# Reshaping a minibinder against the cellobiose-specific PTS IIA component

The starting design was an 86-residue helical minibinder that laid its helices 3 and 4 against a helical face of the cellobiose-specific IIA component of the bacterial phosphotransferase system (PTS). All structures and binding changes described here were computed, not measured.

Target: MNYEEIIMELIVNSGNARSKAMEAIQAAKAGNILEARELHKKAGAELSKAHQAQTQLIQDEATGNPKTITLLLIHAQDHLMNAMTIRDLAEEFIDMYENLQLQNHKREEKK

Starting binder: HLTKRDKKIRKRLLKAAREVAENAKSPDIREVARAFIELIEENPEMTADELAHQILVLFVVATDDIKIREELARVLRRLFKVFRIR

Structure prediction before any mutation:
Amino acid sequence: MNYEEIIMELIVNSGNARSKAMEAIQAAKAGNILEARELHKKAGAELSKAHQAQTQLIQDEATGNPKTITLLLIHAQDHLMNAMTIRDLAEEFIDMYENLQLQNHKREEKK
Amino acid sequence: HLTKRDKKIRKRLLKAAREVAENAKSPDIREVARAFIELIEENPEMTADELAHQILVLFVVATDDIKIREELARVLRRLFKVFRIR
Repeated sequence: MNYEEIIMELIVNSGNARSKAMEAIQAAKAGNILEARELHKKAGAELSKAHQAQTQLIQDEATGNPKTITLLLIHAQDHLMNAMTIRDLAEEFIDMYENLQLQNHKREEKK
Repeated sequence: HLTKRDKKIRKRLLKAAREVAENAKSPDIREVARAFIELIEENPEMTADELAHQILVLFVVATDDIKIREELARVLRRLFKVFRIR
């Protein structure tokens, strides 16, 4: 996998992960907690693909073949870090909406 | 001088870029796709490796908006798939 393709994989897989994490939050907001958990798991799978591209760069560097650091590579790393952060926060939002849903069910049961 | 692989990739990139220019939902992505078509046509000696770099420059730097990120990801994957031919 050449340098430009690694940059593309970082951006694309990170973007897909971020998208799935945001979809997970929206599903939880709508009350679909099981769907939210599935989407969150899919976001993790996309992050694993992005990490594989990053791992290739790290392995190349460790074996004496470091790549030139470019603004495009730094930009791709920003995409990865943002996606990781959003995926982690999405789990917290899903937990919050699940708890809110449980609280509403308890109120309805007391009626 | 372009290799046989370079000529094949250039032809397939033009086809893919025209599909993006016609079908992308984002006007910004359509505009960049048209610029990429023009770049390919105006630079007949540009190799496959140089074109891969230009995809990143034109699509990532020029159109990297959070609102279109999902479509940008699909477009990038579509265009880079062309380079997987032999």

The binder's L56, V60, A73, L76 and F80 covered a nonpolar strip formed by the target's I7, M8, I11, V12 and L72. At one end, the binder's R77 and R84 formed salt bridges with target E9 and E5. At the other, its D64 hydrogen-bonded to target H75 and H79. Each variant was built from the running best, initially this design, and compared with it.

## The nonpolar strip and its borders

With L to F at position 56, D to T at 64 and I to D at 66, the binder was predicted to hold the target more loosely. L56 had nestled among target E4, I7, M8 and L72, D64 had engaged the histidines, and I66 had leaned on target R18. The variant could not be placed reliably, and no single replacement could be blamed.

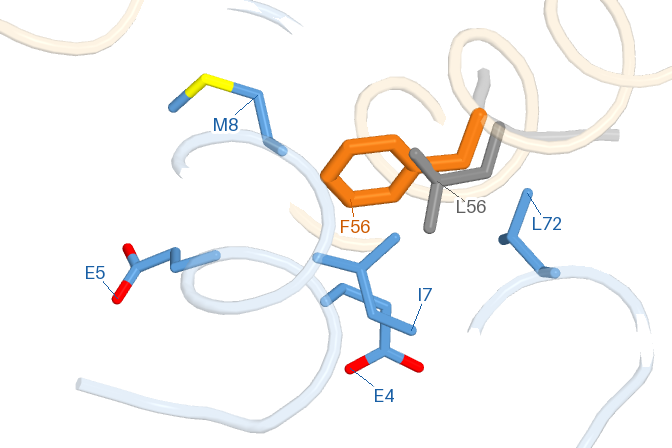
L to F at binder position 56 near target E4, I7, M8 and L72, with the old side chain gray, the new one orange and target residues blue, as in all close-ups. The close-ups each come from a single predicted structure, whose polar contacts are dashed; the text goes by what most predictions agree on, which may be fewer bonds.

The variant with A to V at position 52, V to R at 60 and A to Y at 73 behaved as a compromised binder in the model. The original residues had grazed target E4 and rested on I11 and V12, respectively. All the new side chains were larger, so crowding was plausible, though the pose was too uncertain to show it.

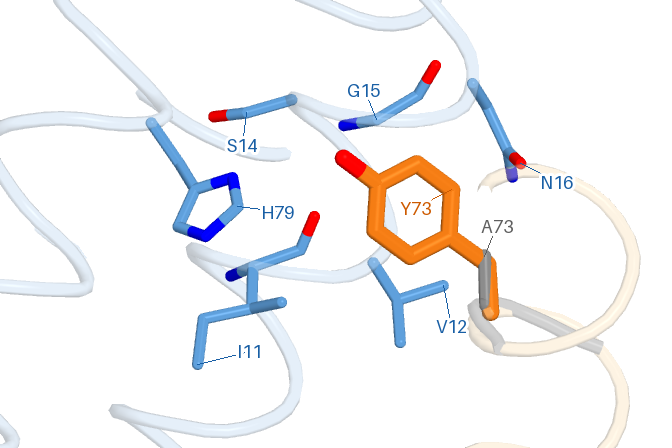
A to Y at position 73, with the variant laid onto the earlier design's pose, near target I11, V12, G15 and N16.

After L replaced F at position 80, predicted affinity sank below the running best. The ring had covered target M8 and reached E4 and E5. No dependable pose emerged, but leucine may have been too small to cover the same surface.

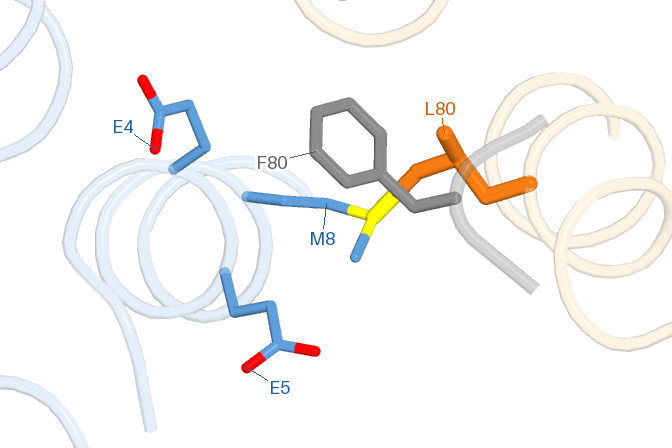
F to L at position 80, beside target E4, E5 and M8.

If D to R at position 64, E to L at 70 and R to K at 84 were made together, binding would probably be compromised. This reversed the charge facing the target's histidines, removed an acid near target S19 and E23, and shortened the partner of target E5. The new contacts remained unresolved.

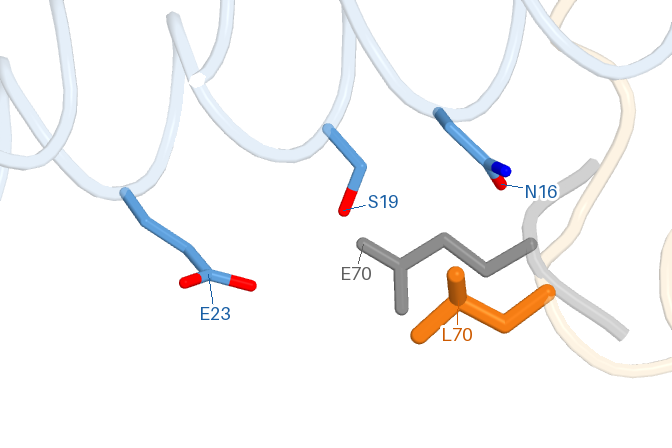
E to L at position 70, beside target N16, S19 and E23.

## Where helix 3 meets helix 4

The predicted consequence of V to F at position 61 was preserved binding. The valine had only brushed target L72, so there was perhaps little to lose, although the ring's placement was uncertain. The starting design remained the running best.

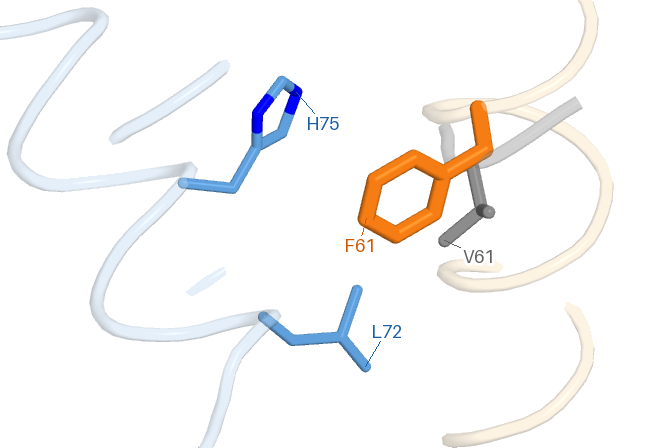
V to F at position 61, near target L72 and H75.

With I to Y at position 66, the binder was predicted to grip more tightly, and it became the running best. The contacts did not explain why. Tyrosine made lighter contact with target R18 than isoleucine had, while the binder's D64 lost its hydrogen bond to target H75 and its E70 left target S19.

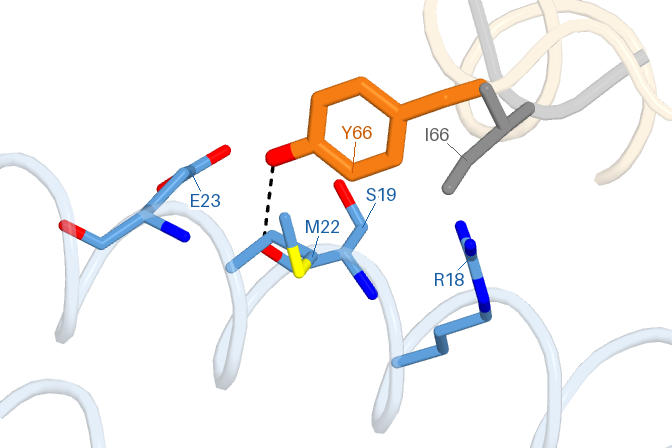
I to Y at position 66, with the earlier binder laid onto the variant's pose, near target R18, S19, M22 and E23.

The variant with V to I at position 60, A to S at 73 and L to N at 76 behaved as a severely compromised binder in the model. V60 had rested on target L72, A73 on V12, and L76 on M8 and V12. No clear pose survived. Polar groups may have been costly here, since they would shed water without finding good partners on the nonpolar strip.

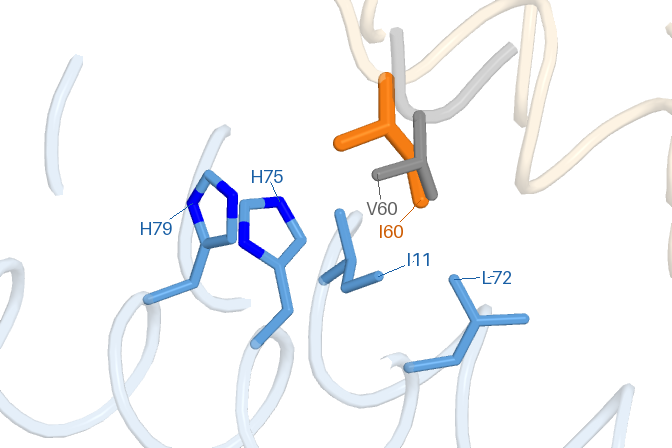
V to I at position 60, near target I11, L72, H75 and H79.

With K to E at position 15, R to D at 69 and A to G at 73, predicted affinity rose, and all three were carried forward. Position 15, in helix 1, had no lasting contact before or after. Position 69 gave up a hydrogen bond to target H79 without gaining a partner, and G73 only skimmed target V12. Removing a positive charge from the vicinity of target R18 may have helped, but its effect was not isolated.

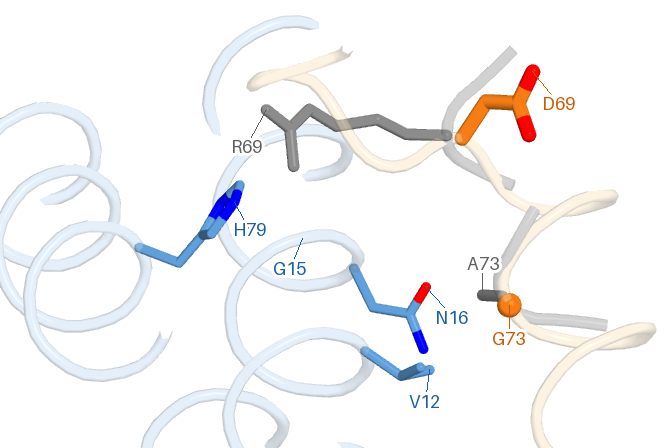
A to G at position 73 and R to D at 69, near target V12, G15, N16 and H79.

If Y to F at position 66, I to Q at 68 and L to W at 76 were made, binding would probably be badly compromised. Y66 had lightly met target H79, I68 had lain against I11, G15 and H79, and L76 had covered M8 and V12. The complex became uncertain, leaving lost nonpolar contact and tryptophan's bulk as possible causes.

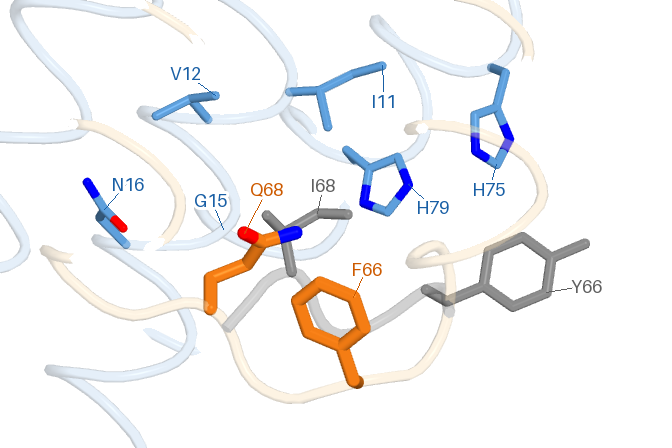
I to Q at position 68 and Y to F at 66, near target I11, V12, G15, H75 and H79.

The predicted consequence of V to P at position 61 was strengthened binding, and the replacement was kept. Proline lost valine's faint contact with target L72, but the whole pose shifted. The binder's V60 moved from target I11 to H75, and its I68 left I11 and H79. Its T63 now met I11 and formed a backbone hydrogen bond with R18. Proline restricts the backbone and may have reshaped the end of helix 3.

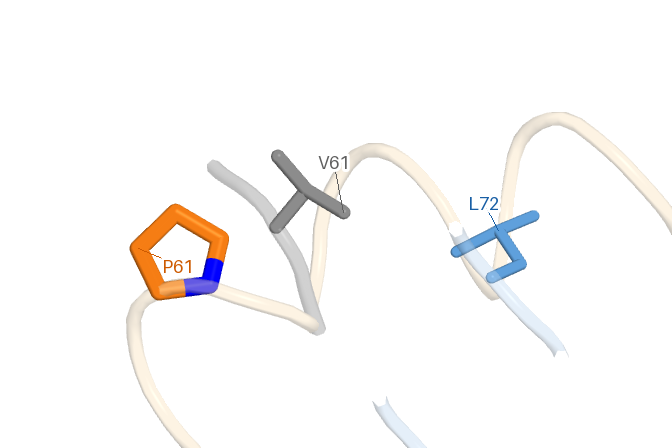
V to P at position 61, near target L72.

With D to H at position 64, Y to P at 66 and F to M at 80, the binder was predicted to hold far more loosely. D64 was by then only loosely engaged, but Y66 had settled on target R18 and M22, and F80 still covered M8. Losing both rings was a plausible cause, though no trustworthy pose could confirm it.

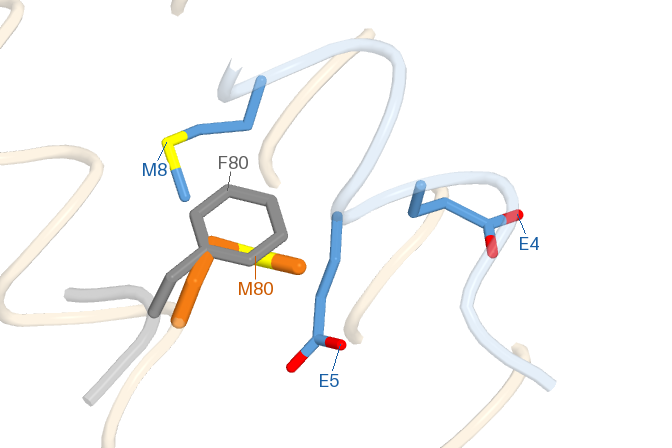
F to M at position 80, beside target E4, E5 and M8.

## The central face and helix 3

The variant with V to A at position 60, D to F at 69 and L to F at 76 behaved as a compromised binder in the model. A60 kept little of valine's contact with target H75. F69 spread over target I11, V12 and G15, and F76 reached M8 as well as V12. However, the salt bridge that D69 had by then formed with target R18 disappeared, as did that between binder E70 and target K20. The added nonpolar contact apparently did not offset the losses.

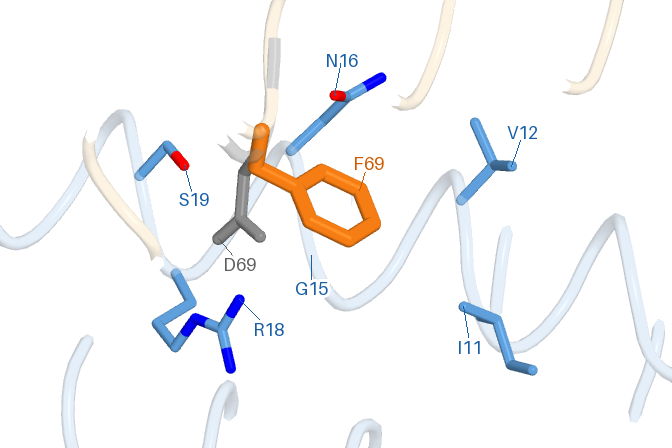
D to F at position 69, near target I11, V12, G15 and R18.

With A to L at position 62, predicted affinity rose, giving a new running best. Neither residue made lasting contact with the target. The binder's E70 regained target S19, while its T63 lost I11 and H79. These changes offered no clear explanation, and the effect may have arisen within the binder.

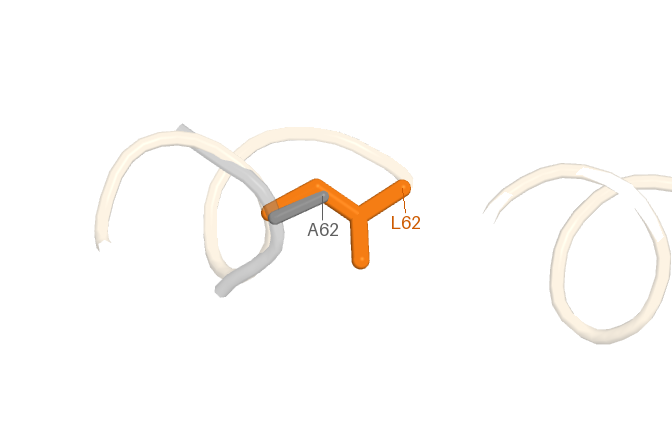
A to L at position 62, with no target residue close enough to be drawn.

If L to E at position 56 were made, binding would probably be severely compromised. Leucine had fitted against target I7, M8 and L72, next to E4. The variant's pose was unresolved, but burying an acid among nonpolar groups and beside another acid would be expected to cost dearly.

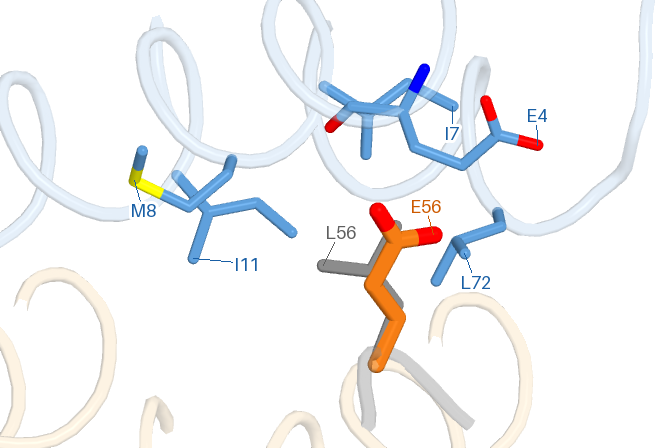
L to E at position 56, among target E4, I7, M8, I11 and L72.

## Helix 4 and the polar rim

The predicted consequence of E to A at position 70 was preserved binding, and the running best stood. Glutamate had touched target S19 and paired with K20, but also lay near the like-charged E23. Alanine merely grazed N16 and S19, while binder H53 gained a hydrogen bond to target E4. The lost attraction and lost repulsion may have cancelled.

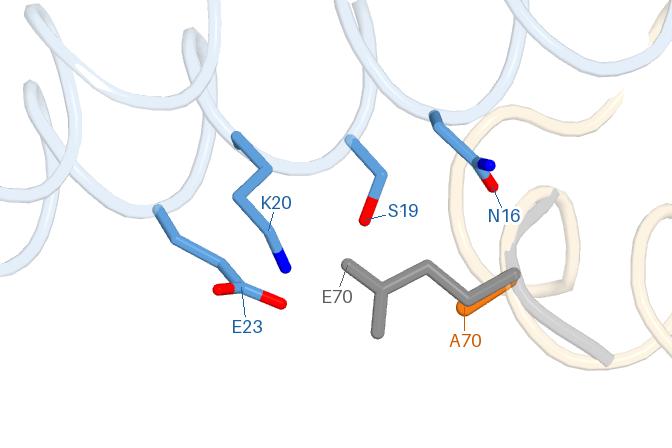
E to A at position 70, near target N16, S19, K20 and E23.

With F to K at position 80, the binder was predicted to hold far more loosely. Lysine still touched target E5 and M8 and added a salt bridge with E9. However, it left E4, as did binder A52, and binder R84 lost its bridge to E5. As with leucine, a broad ring seemed hard to replace here.

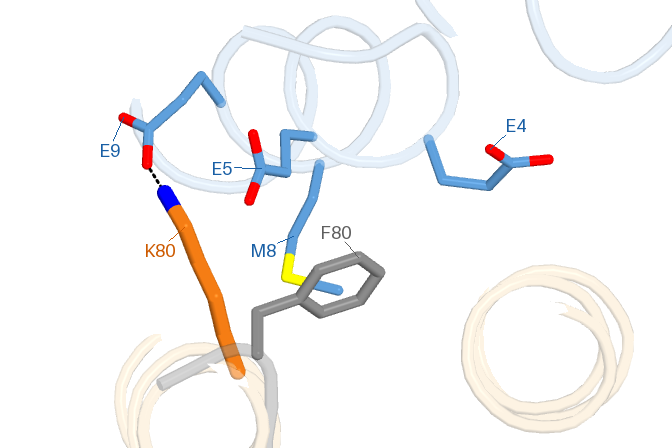
F to K at position 80, beside target E4, E5, M8 and E9.

The variant with E to G at position 45, V to A at 60 and I to K at 68 behaved as an improved binder in the model, and all three were kept. Positions 45, in a loop, and 68 had no persistent target contact before or after. Position 60 traded side-chain contact with target L72 and H75 for a backbone hydrogen bond to H75. Binder T63 regained target H79, and Y66 hydrogen-bonded to target Q26. Alanine at 60 had also appeared in a losing combination, so it could not take the credit alone.

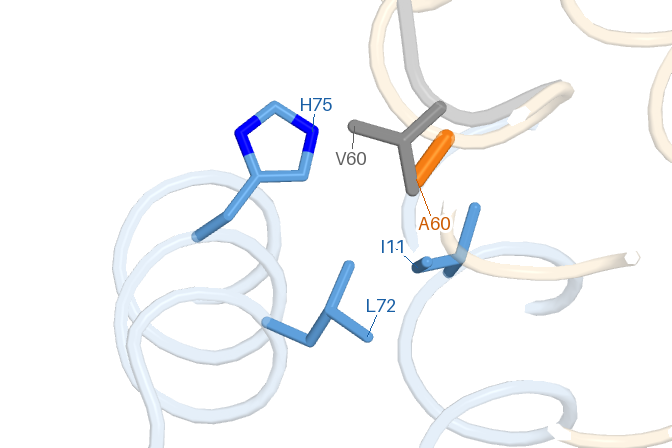
V to A at position 60, near target I11, L72 and H75.

With E to R at position 70, predicted affinity stayed level, and glutamate was retained. Glutamate had attracted target K20 and faced the like-charged E23, whereas arginine bridged to E23 and faced the like-charged K20. Contact with target S19 and the bond from binder Y66 to target Q26 were lost. This mixed-charge patch appeared to favor neither sign.

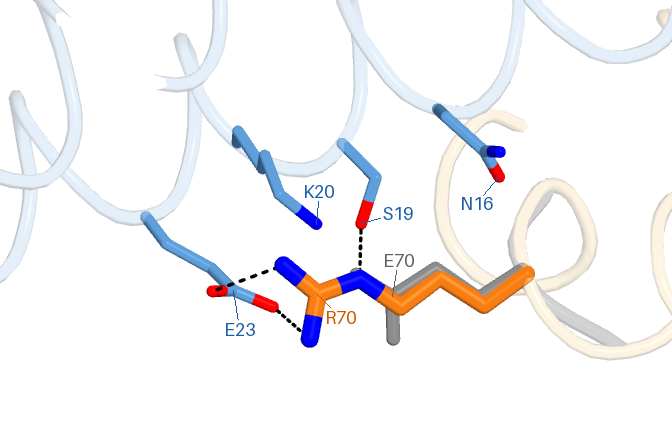
E to R at position 70, near target N16, S19, K20 and E23.

If V to S at position 32, Y to I at 66 and G to S at 73 were made, binding would probably be badly compromised. Position 32, in helix 2, stayed clear of the target, though serine might have weakened the fold. I66 touched target R18, S19 and M22 but could not hydrogen-bond to Q26. S73 and D69 gained hydrogen bonds to target N16 and S19, while E70 lost its bridge to K20. Reversing the earlier tyrosine gain plausibly contributed.

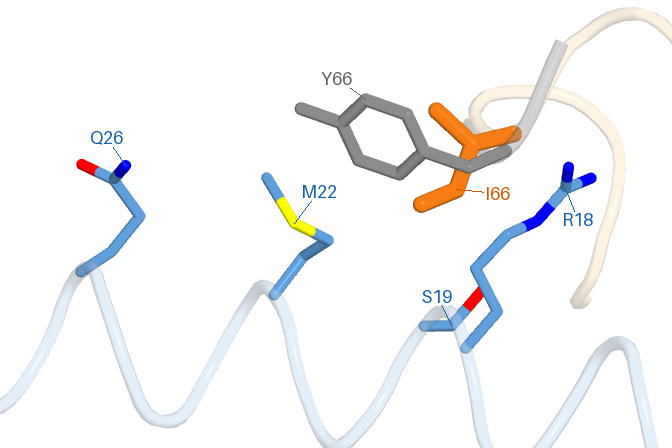
Y to I at position 66, near target R18, S19, M22 and Q26.

## The interface as a whole

The overall best design carried E15, G45, A60, P61, L62, Y66, K68, D69 and G73. It was predicted to bind far better than the start, with a confidently modelled interface.

Final binder: HLTKRDKKIRKRLLEAAREVAENAKSPDIREVARAFIELIEENPGMTADELAHQILVLFAPLTDDYKKDEELGRVLRRLFKVFRIR

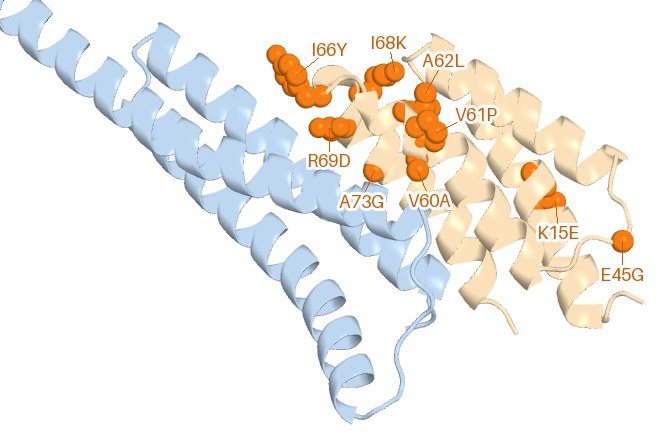
The final complex, with the target pale blue, the binder pale orange and side chains that differ from the start as orange spheres.

The predictions favored a nonpolar center, with binder L56 against target I7, M8 and L72, the F80 ring over M8, and L76 on V12. Single replacements supported L56 and F80 directly, whereas L76 was changed only in combinations. Binder R77 and R84 complemented the target's acidic E9 and E5. At the opposite end, the favored arrangement placed tyrosine at 66 across target R18 and M22, within reach of Q26, and aspartate at 69 beside R18.

Small residues at 60 and 73 accompanied gains, and A60 and T63 hydrogen-bonded to target H75. Proline at 61 and leucine at 62 each improved predicted binding without steadily touching the target, while position 70 tolerated either charge or none. The predictions argued against putting charge at 56 or 80, shrinking the ring at 80, and assuming that an extra contact means tighter binding.